Mutating a nanobody against thioredoxin

The target was thioredoxin, a small redox protein: MSDKIKHVTDASFEADVLQAQGPVLVDYWAEWCGPCKMIAPVLDDIAATYEGKLTVAKLNIDENQETPAKHGVRGIPTLMLFKNGNVEATKVGALSKSQLAAFLDAHL

The starting binder was a nanobody of 117 residues: QVQLVESGGGLVQAGDSLRLSCAASGRTELVITYGWFRQAPGKERERVASIEVASGRTDYADSVKGRFTISRDNAKRTLYLQMNTLKPEDTAVYYCAALDSNSELYWGQGTQVTVSS

In silico complex, binder last:
Amino acid sequence: MSDKIKHVTDASFEADVLQAQGPVLVDYWAEWCGPCKMIAPVLDDIAATYEGKLTVAKLNIDENQETPAKHGVRGIPTLMLFKNGNVEATKVGALSKSQLAAFLDAHL
Amino acid sequence: QVQLVESGGGLVQAGDSLRLSCAASGRTELVITYGWFRQAPGKERERVASIEVASGRTDYADSVKGRFTISRDNAKRTLYLQMNTLKPEDTAVYYCAALDSNSELYWGQGTQVTVSS
Repeated sequence: MSDKIKHVTDASFEADVLQAQGPVLVDYWAEWCGPCKMIAPVLDDIAATYEGKLTVAKLNIDENQETPAKHGVRGIPTLMLFKNGNVEATKVGALSKSQLAAFLDAHL
Repeated sequence: QVQLVESGGGLVQAGDSLRLSCAASGRTELVITYGWFRQAPGKERERVASIEVASGRTDYADSVKGRFTISRDNAKRTLYLQMNTLKPEDTAVYYCAALDSNSELYWGQGTQVTVSS
């Protein structure tokens, strides 16, 4: 995984996402999810392109089950944008780089 | 929508084998990956094994590798978990899971496996 991607857990979510000093895009993923792995390079590109404007984080739902439940995550991949500790927008499913950029630009 | 029903759980002795089944119904043509998970009392649910529908590629948790085998019978729309050389630490509720091409997750209700020493 890219060193620009923040890996968050149930234990770190409050500090790393909800109390973050800027917007955080959280990718809910799992190892057995092919589409999740297909968007990993897209997330690496987005983390680089939006450096300084956005933190990209990943939460593994097999290893962290509380946070997905609290936020109603019923499918993977799920991309959830947090601003000031609140859910700004959610997109379920794999996206191309241009689709993800459009999603982010509409909400940042 | 996909429905999953597990069966084949029970009480066995350490060293025994057991085969779990998961009957899939509904729009199973959309499923891209199936998995078996388990949850022991007081622990978080963990992935045991998974199988990709198109490729047949399988993957296993280290704790079960070499002892458990995931497989599918397409004609019967049934997922299996063959569990060999069972240990008391394999005691758990076992769940069948599916991920479809619309990114939806589906879970069965679970079947209890108890391995006594």

The site comprised target loop residues W32, C33, I61, D62, R74 to P77, G93 and A94, with D10, P35, K37 and Q65 in helices and V92 in a strand. Numbering ran sequentially along each chain and followed no antibody scheme.

At the start, binder T33 in CDR1, F37 and R47 in the framework, and A97, L99 and L105 in CDR3 all packed against target W32. Binder S103 and L105 made backbone hydrogen bonds with target I76 and R74, respectively. Further out, binder I32 rested on target P35, and binder R45 made a backbone hydrogen bond to target Q65.

All structures and binding effects described here were computed, and none was measured. Each round made one mutation in the binder and compared the result with the parent, the best design up to that point.

Round 1 made E104W in CDR3, and predicted binding was stronger. The glutamate had only grazed target R74 and G75, whereas the tryptophan packed against target R74 and V92. An indole ring offers a broad face to both an arginine side chain and a small hydrophobic group, which probably outweighed the loosening of binder A97 from target W32. The W104 design became the parent.

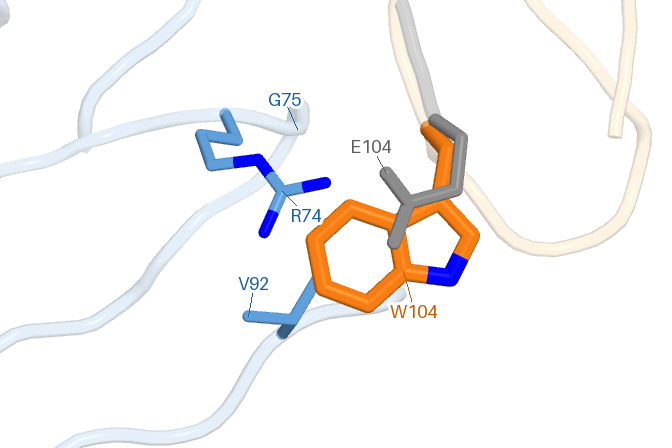
E104W beside target R74, G75 and V92, with the old side chain in gray, the new one in orange and target residues in blue. The close-ups each come from a single predicted structure, whose polar contacts are dashed; the description keeps to bonds found in a majority of the models.

In round 2, S50N in CDR2 was predicted to be neutral. The serine had scarcely reached target W32, and the longer asparagine packed against it. That added contact brought no clear benefit in this parent, so serine was retained.

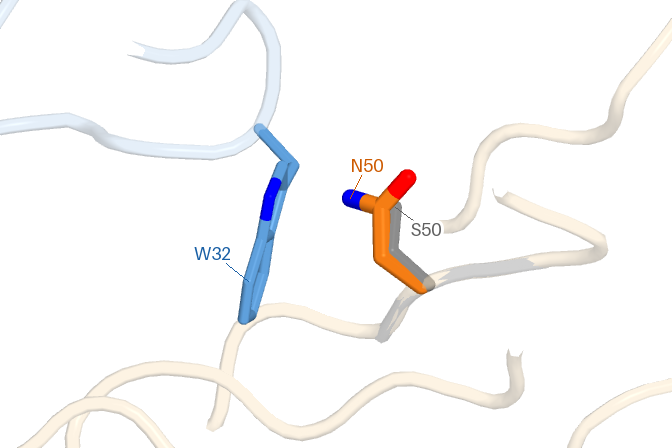
S50N next to target W32.

Round 3 tried R57S, also in CDR2, and the modelled interface was essentially unchanged. Neither arginine nor serine held a steady contact with the target, which probably explains why removing a long, charged side chain mattered so little. R57 stayed.

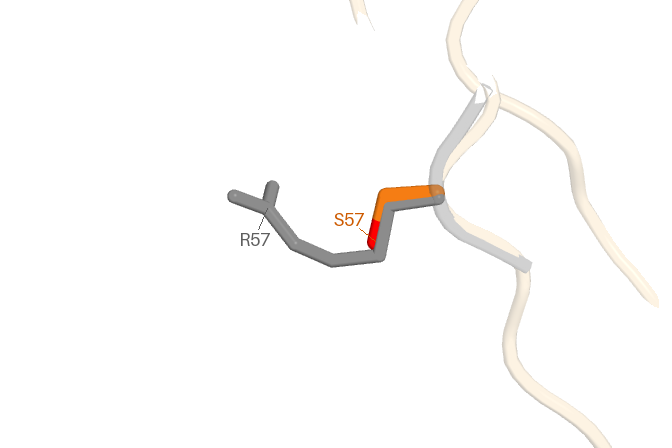
R57S, with no target residue near enough to be drawn.

The CDR3 mutation L105P, in round 4, gave a poorer predicted binder. Leucine had packed against target W32, G75 and I76 while its backbone hydrogen-bonded to target R74. Proline lay against target A30 and I61 instead, and the whole pose shifted. Binder N102 gained a backbone hydrogen bond with target I76, but binder I32, R45 and R47 lost their contacts with target P35, Q65 and W32, respectively. Proline has neither leucine's reach nor a backbone NH, and either lack could have contributed. The mutation was dropped.

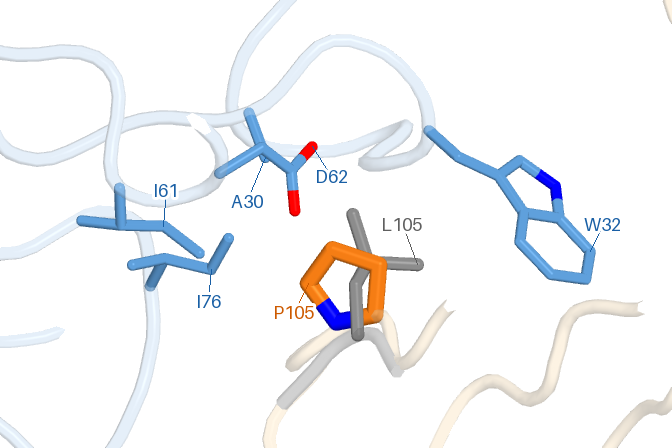
L105P with target A30, W32, I61, D62 and I76, the old binder overlaid on the new pose.

Round 5 introduced S103I in CDR3, which was computed to be highly unfavorable. Serine had paired backbone to backbone with target I76 and also hydrogen-bonded to that residue's backbone. With isoleucine, the complex could not be modelled reliably. A bulky side chain without a hydroxyl plausibly did not suit so close an approach to the target's main chain, and serine was kept.

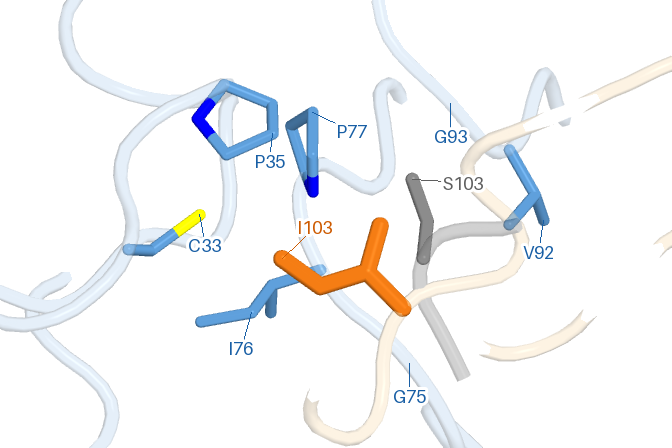
S103I among target C33, P35, G75, I76, P77, V92 and G93.

With W104D in round 6, the modelled interface deteriorated. The packing against target R74 and V92 disappeared, and aspartate only brushed target R74 and G75, much as the original glutamate had. Binder A97 settled back onto target W32 without making up the loss. An acid near an arginine looks attractive, but both acids suggested that this spot rewarded packing area more than opposite charge. W104 remained.

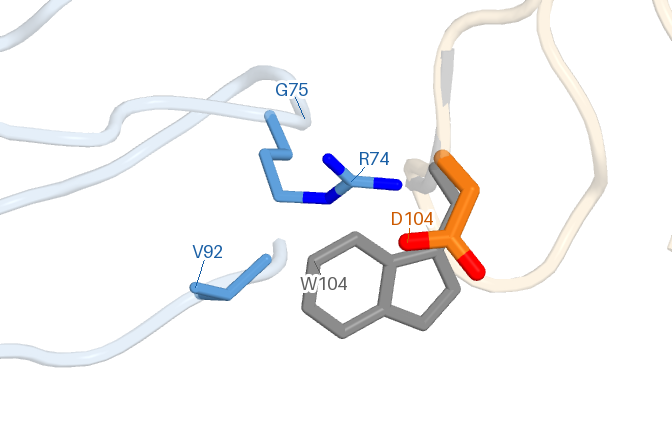
W104D beside target R74, G75 and V92.

Round 7 tested L105N, and predicted binding was much weaker. The leucine's contacts with target W32 and R74 to I76 gave way to a complex with no dependable pose. Asparagine is close to leucine in size and keeps the backbone NH, but it is polar. Together with proline, it suggested that the position needed leucine's nonpolar shape as well as a backbone able to hydrogen-bond. The parent kept L105.

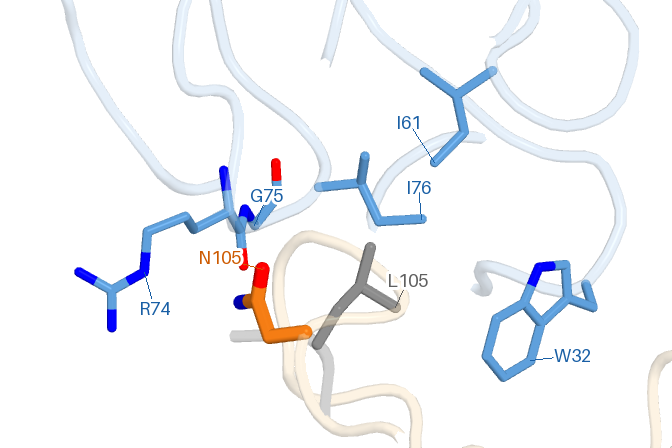
L105N with target W32, I61, R74, G75 and I76, the variant overlaid on the earlier design's pose.

In round 8, S103V was predicted to be strongly deleterious. Where serine had hydrogen-bonded to target I76, valine left the binder's placement uncertain. Valine is smaller than isoleucine but still branched and nonpolar, so trimming a carbon apparently did not remove the problem. It was not carried forward.

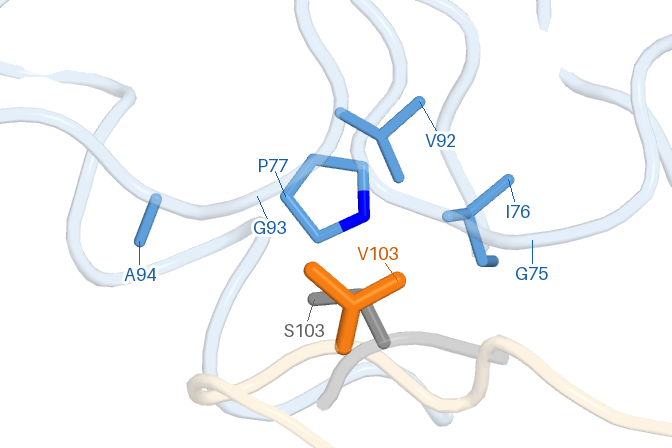
S103V among target G75, I76, P77, V92, G93 and A94.

S103T followed in round 9 and made a far poorer predicted binder. Threonine kept a hydroxyl, but its hydrogen bonds went to the backbone of target A94 in place of I76, and it packed against target P35. In the shifted pose, binder I32 left target P35, binder T33 left target W32, and binder R45 lost its hydrogen bond to target Q65. Binder E44 also came near the like charge of target D62. A hydroxyl alone was therefore not enough, and even one added methyl seemed too much for the original arrangement. Serine stayed.

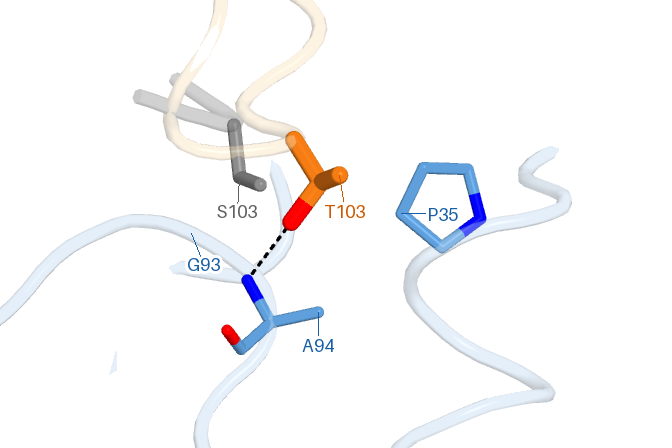
S103T with target P35, G93 and A94, the old binder overlaid on the new pose.

Round 10 placed A97E at the base of CDR3, and the modelled interface deteriorated sharply. Alanine had made only glancing contact with target W32, and the glutamate variant could not be placed with confidence. One likely cause was the cost of burying a negative charge beside the indole, where it would lose contact with water. The mutation was discarded.

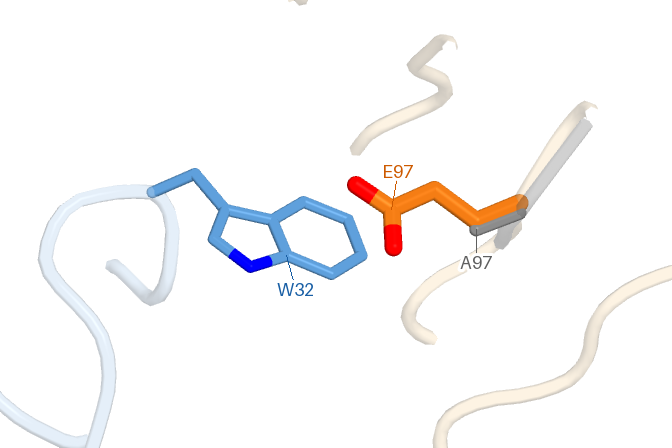
A97E by target W32, the variant overlaid on the earlier design's pose.

A97V, in round 11, left predicted binding about the same. Valine packed against target W32, which alanine had hardly reached. The position evidently had room for a larger uncharged side chain, although this extra packing earned nothing clear. The parent kept alanine.

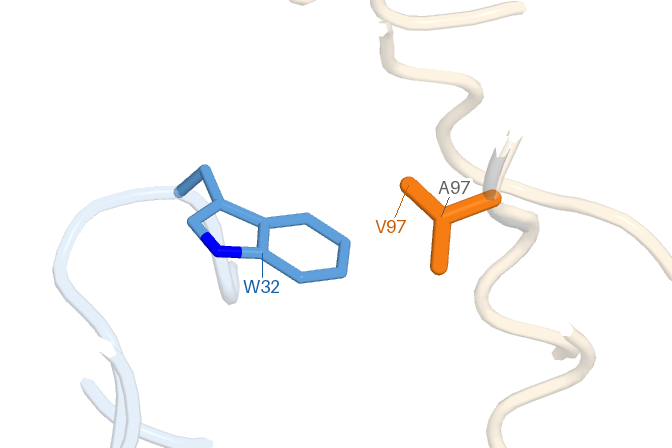
A97V next to target W32.

Round 12 made S103L, which was computed to be very unfavorable. Serine's hydrogen bonds with target I76 were again replaced by an unreliable pose. Leucine branches further from the backbone than isoleucine, valine or threonine, so branching at the first side-chain carbon could not be the whole explanation. All were larger than serine, which pointed to limited space. S103 was retained.

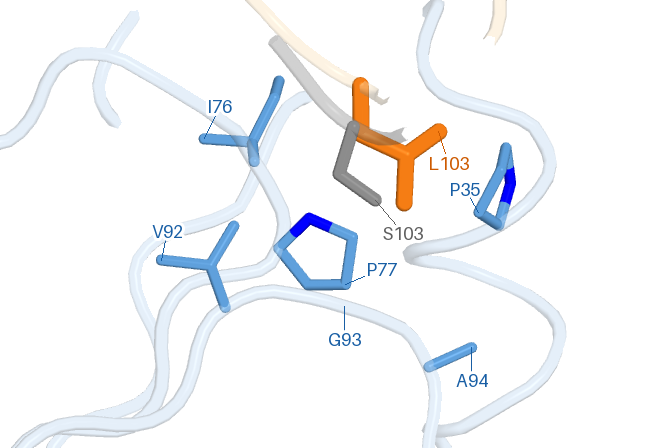
S103L among target P35, I76, P77, V92, G93 and A94.

For T33L in CDR1, the mutation of round 13, predicted binding was weaker. Both side chains packed against target W32, but with leucine present, binder L99 lost its packing on W32 and binder L105 lost its packing on target G75. The larger residue may have crowded CDR3 away from the target. Threonine was kept.

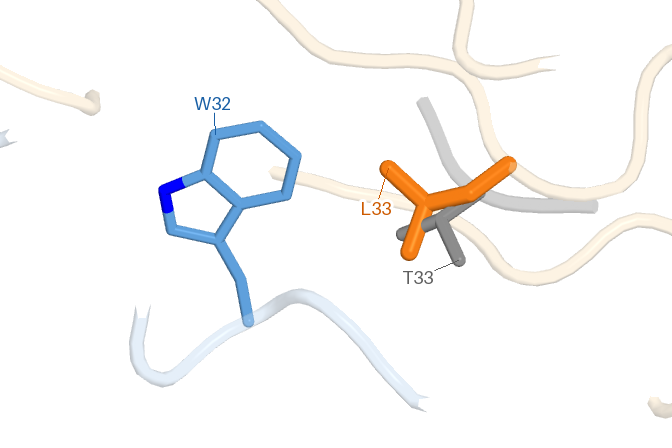
T33L next to target W32.

In round 14, the CDR3 mutation A98M was predicted to be deleterious. Methionine, like alanine, lay only at the fringe of target W32, so its length bought no packing. The contacts did not explain the decline, and A98 remained.

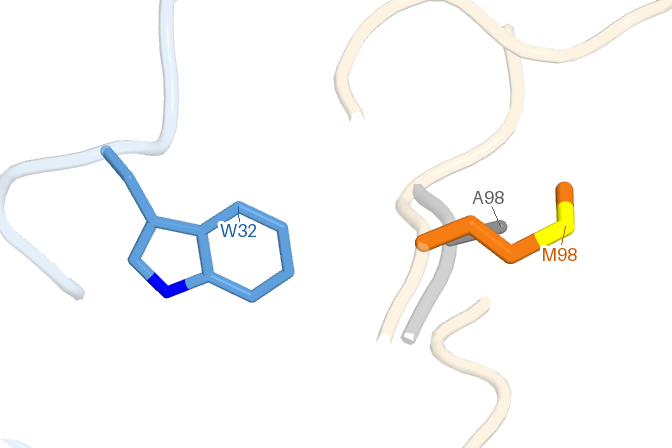
A98M near target W32.

Round 15 tried A97Q, and the modelled interface improved. Glutamine packed against target W32 where alanine had only skimmed it, while binder T33 lost its own packing on that residue. Glutamine has nearly the shape of glutamate without the charge, which supported charge as the problem in A97E. Valine had also packed here without benefit, so glutamine's longer reach or flat amide may have suited the indole better. This design, carrying Q97 and W104, became the parent.

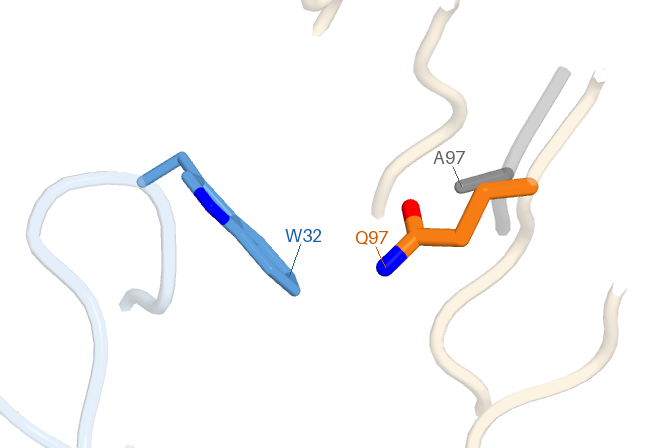
A97Q next to target W32.

Round 16 applied W104D to the new parent and yielded a poorer predicted binder. As before, tryptophan's packing against target R74 and V92 was exchanged for marginal contact with target R74 and G75. The value of the large ring thus appeared to hold with either alanine or glutamine at binder position 97, and W104 stayed.

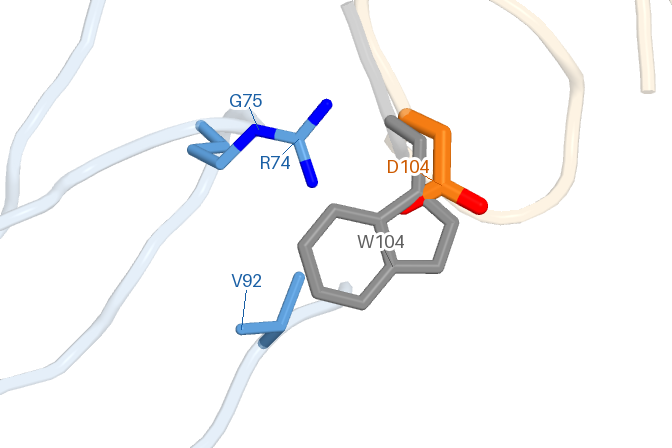
W104D beside target R74, G75 and V92.

Round 17 applied S50N to the same parent, and it was predicted to be beneficial. Asparagine packed against target W32, which serine had barely reached. The same mutation had made the same contact in round 2 with no clear effect, and the two parents differed only by A97Q. Q97 and N50 may have fitted around the indole better together, though the contacts did not show how. N50 was kept, and the pair of rounds illustrated that a mutation's effect can depend on its background.

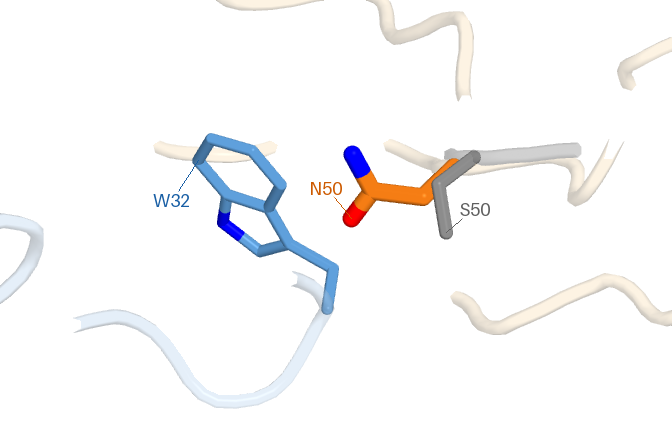
S50N next to target W32.

The best design overall carried S50N, A97Q and E104W. It was a far better predicted binder than the starting nanobody, and its interface was modelled with confidence: QVQLVESGGGLVQAGDSLRLSCAASGRTELVITYGWFRQAPGKERERVANIEVASGRTDYADSVKGRFTISRDNAKRTLYLQMNTLKPEDTAVYYCQALDSNSWLYWGQGTQVTVSS

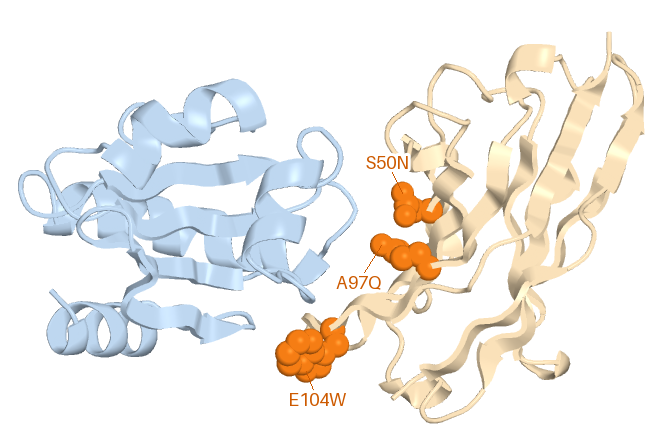
The whole final complex, with the target in pale blue, the binder in pale orange and side chains that differ from the start as orange spheres.

The predictions favored a binder that enclosed target W32, here with F37, R47, N50, Q97, L99 and L105. Uncharged amides suited binder positions 50 and 97, with the benefit of N50 appearing only alongside Q97. Along target R74 to I76, the models favored backbone pairing supported by three different side chains: a small serine at binder position 103, a broad aromatic ring at 104 covering target R74 and V92, and a nonpolar leucine at 105.

The changes to avoid, by these predictions, were larger residues at binder position 103, acids at 97 or 104, proline or asparagine at 105, and added bulk such as leucine at 33 or methionine at 98. In the final model, binder E44 and R57 lay near the like charges of target D10 and K37, but no round showed that relieving either would help. Packing around target W32 counted only when it suited its neighbors, and the best predicted designs all preserved the backbone hydrogen bonds to target R74 and I76.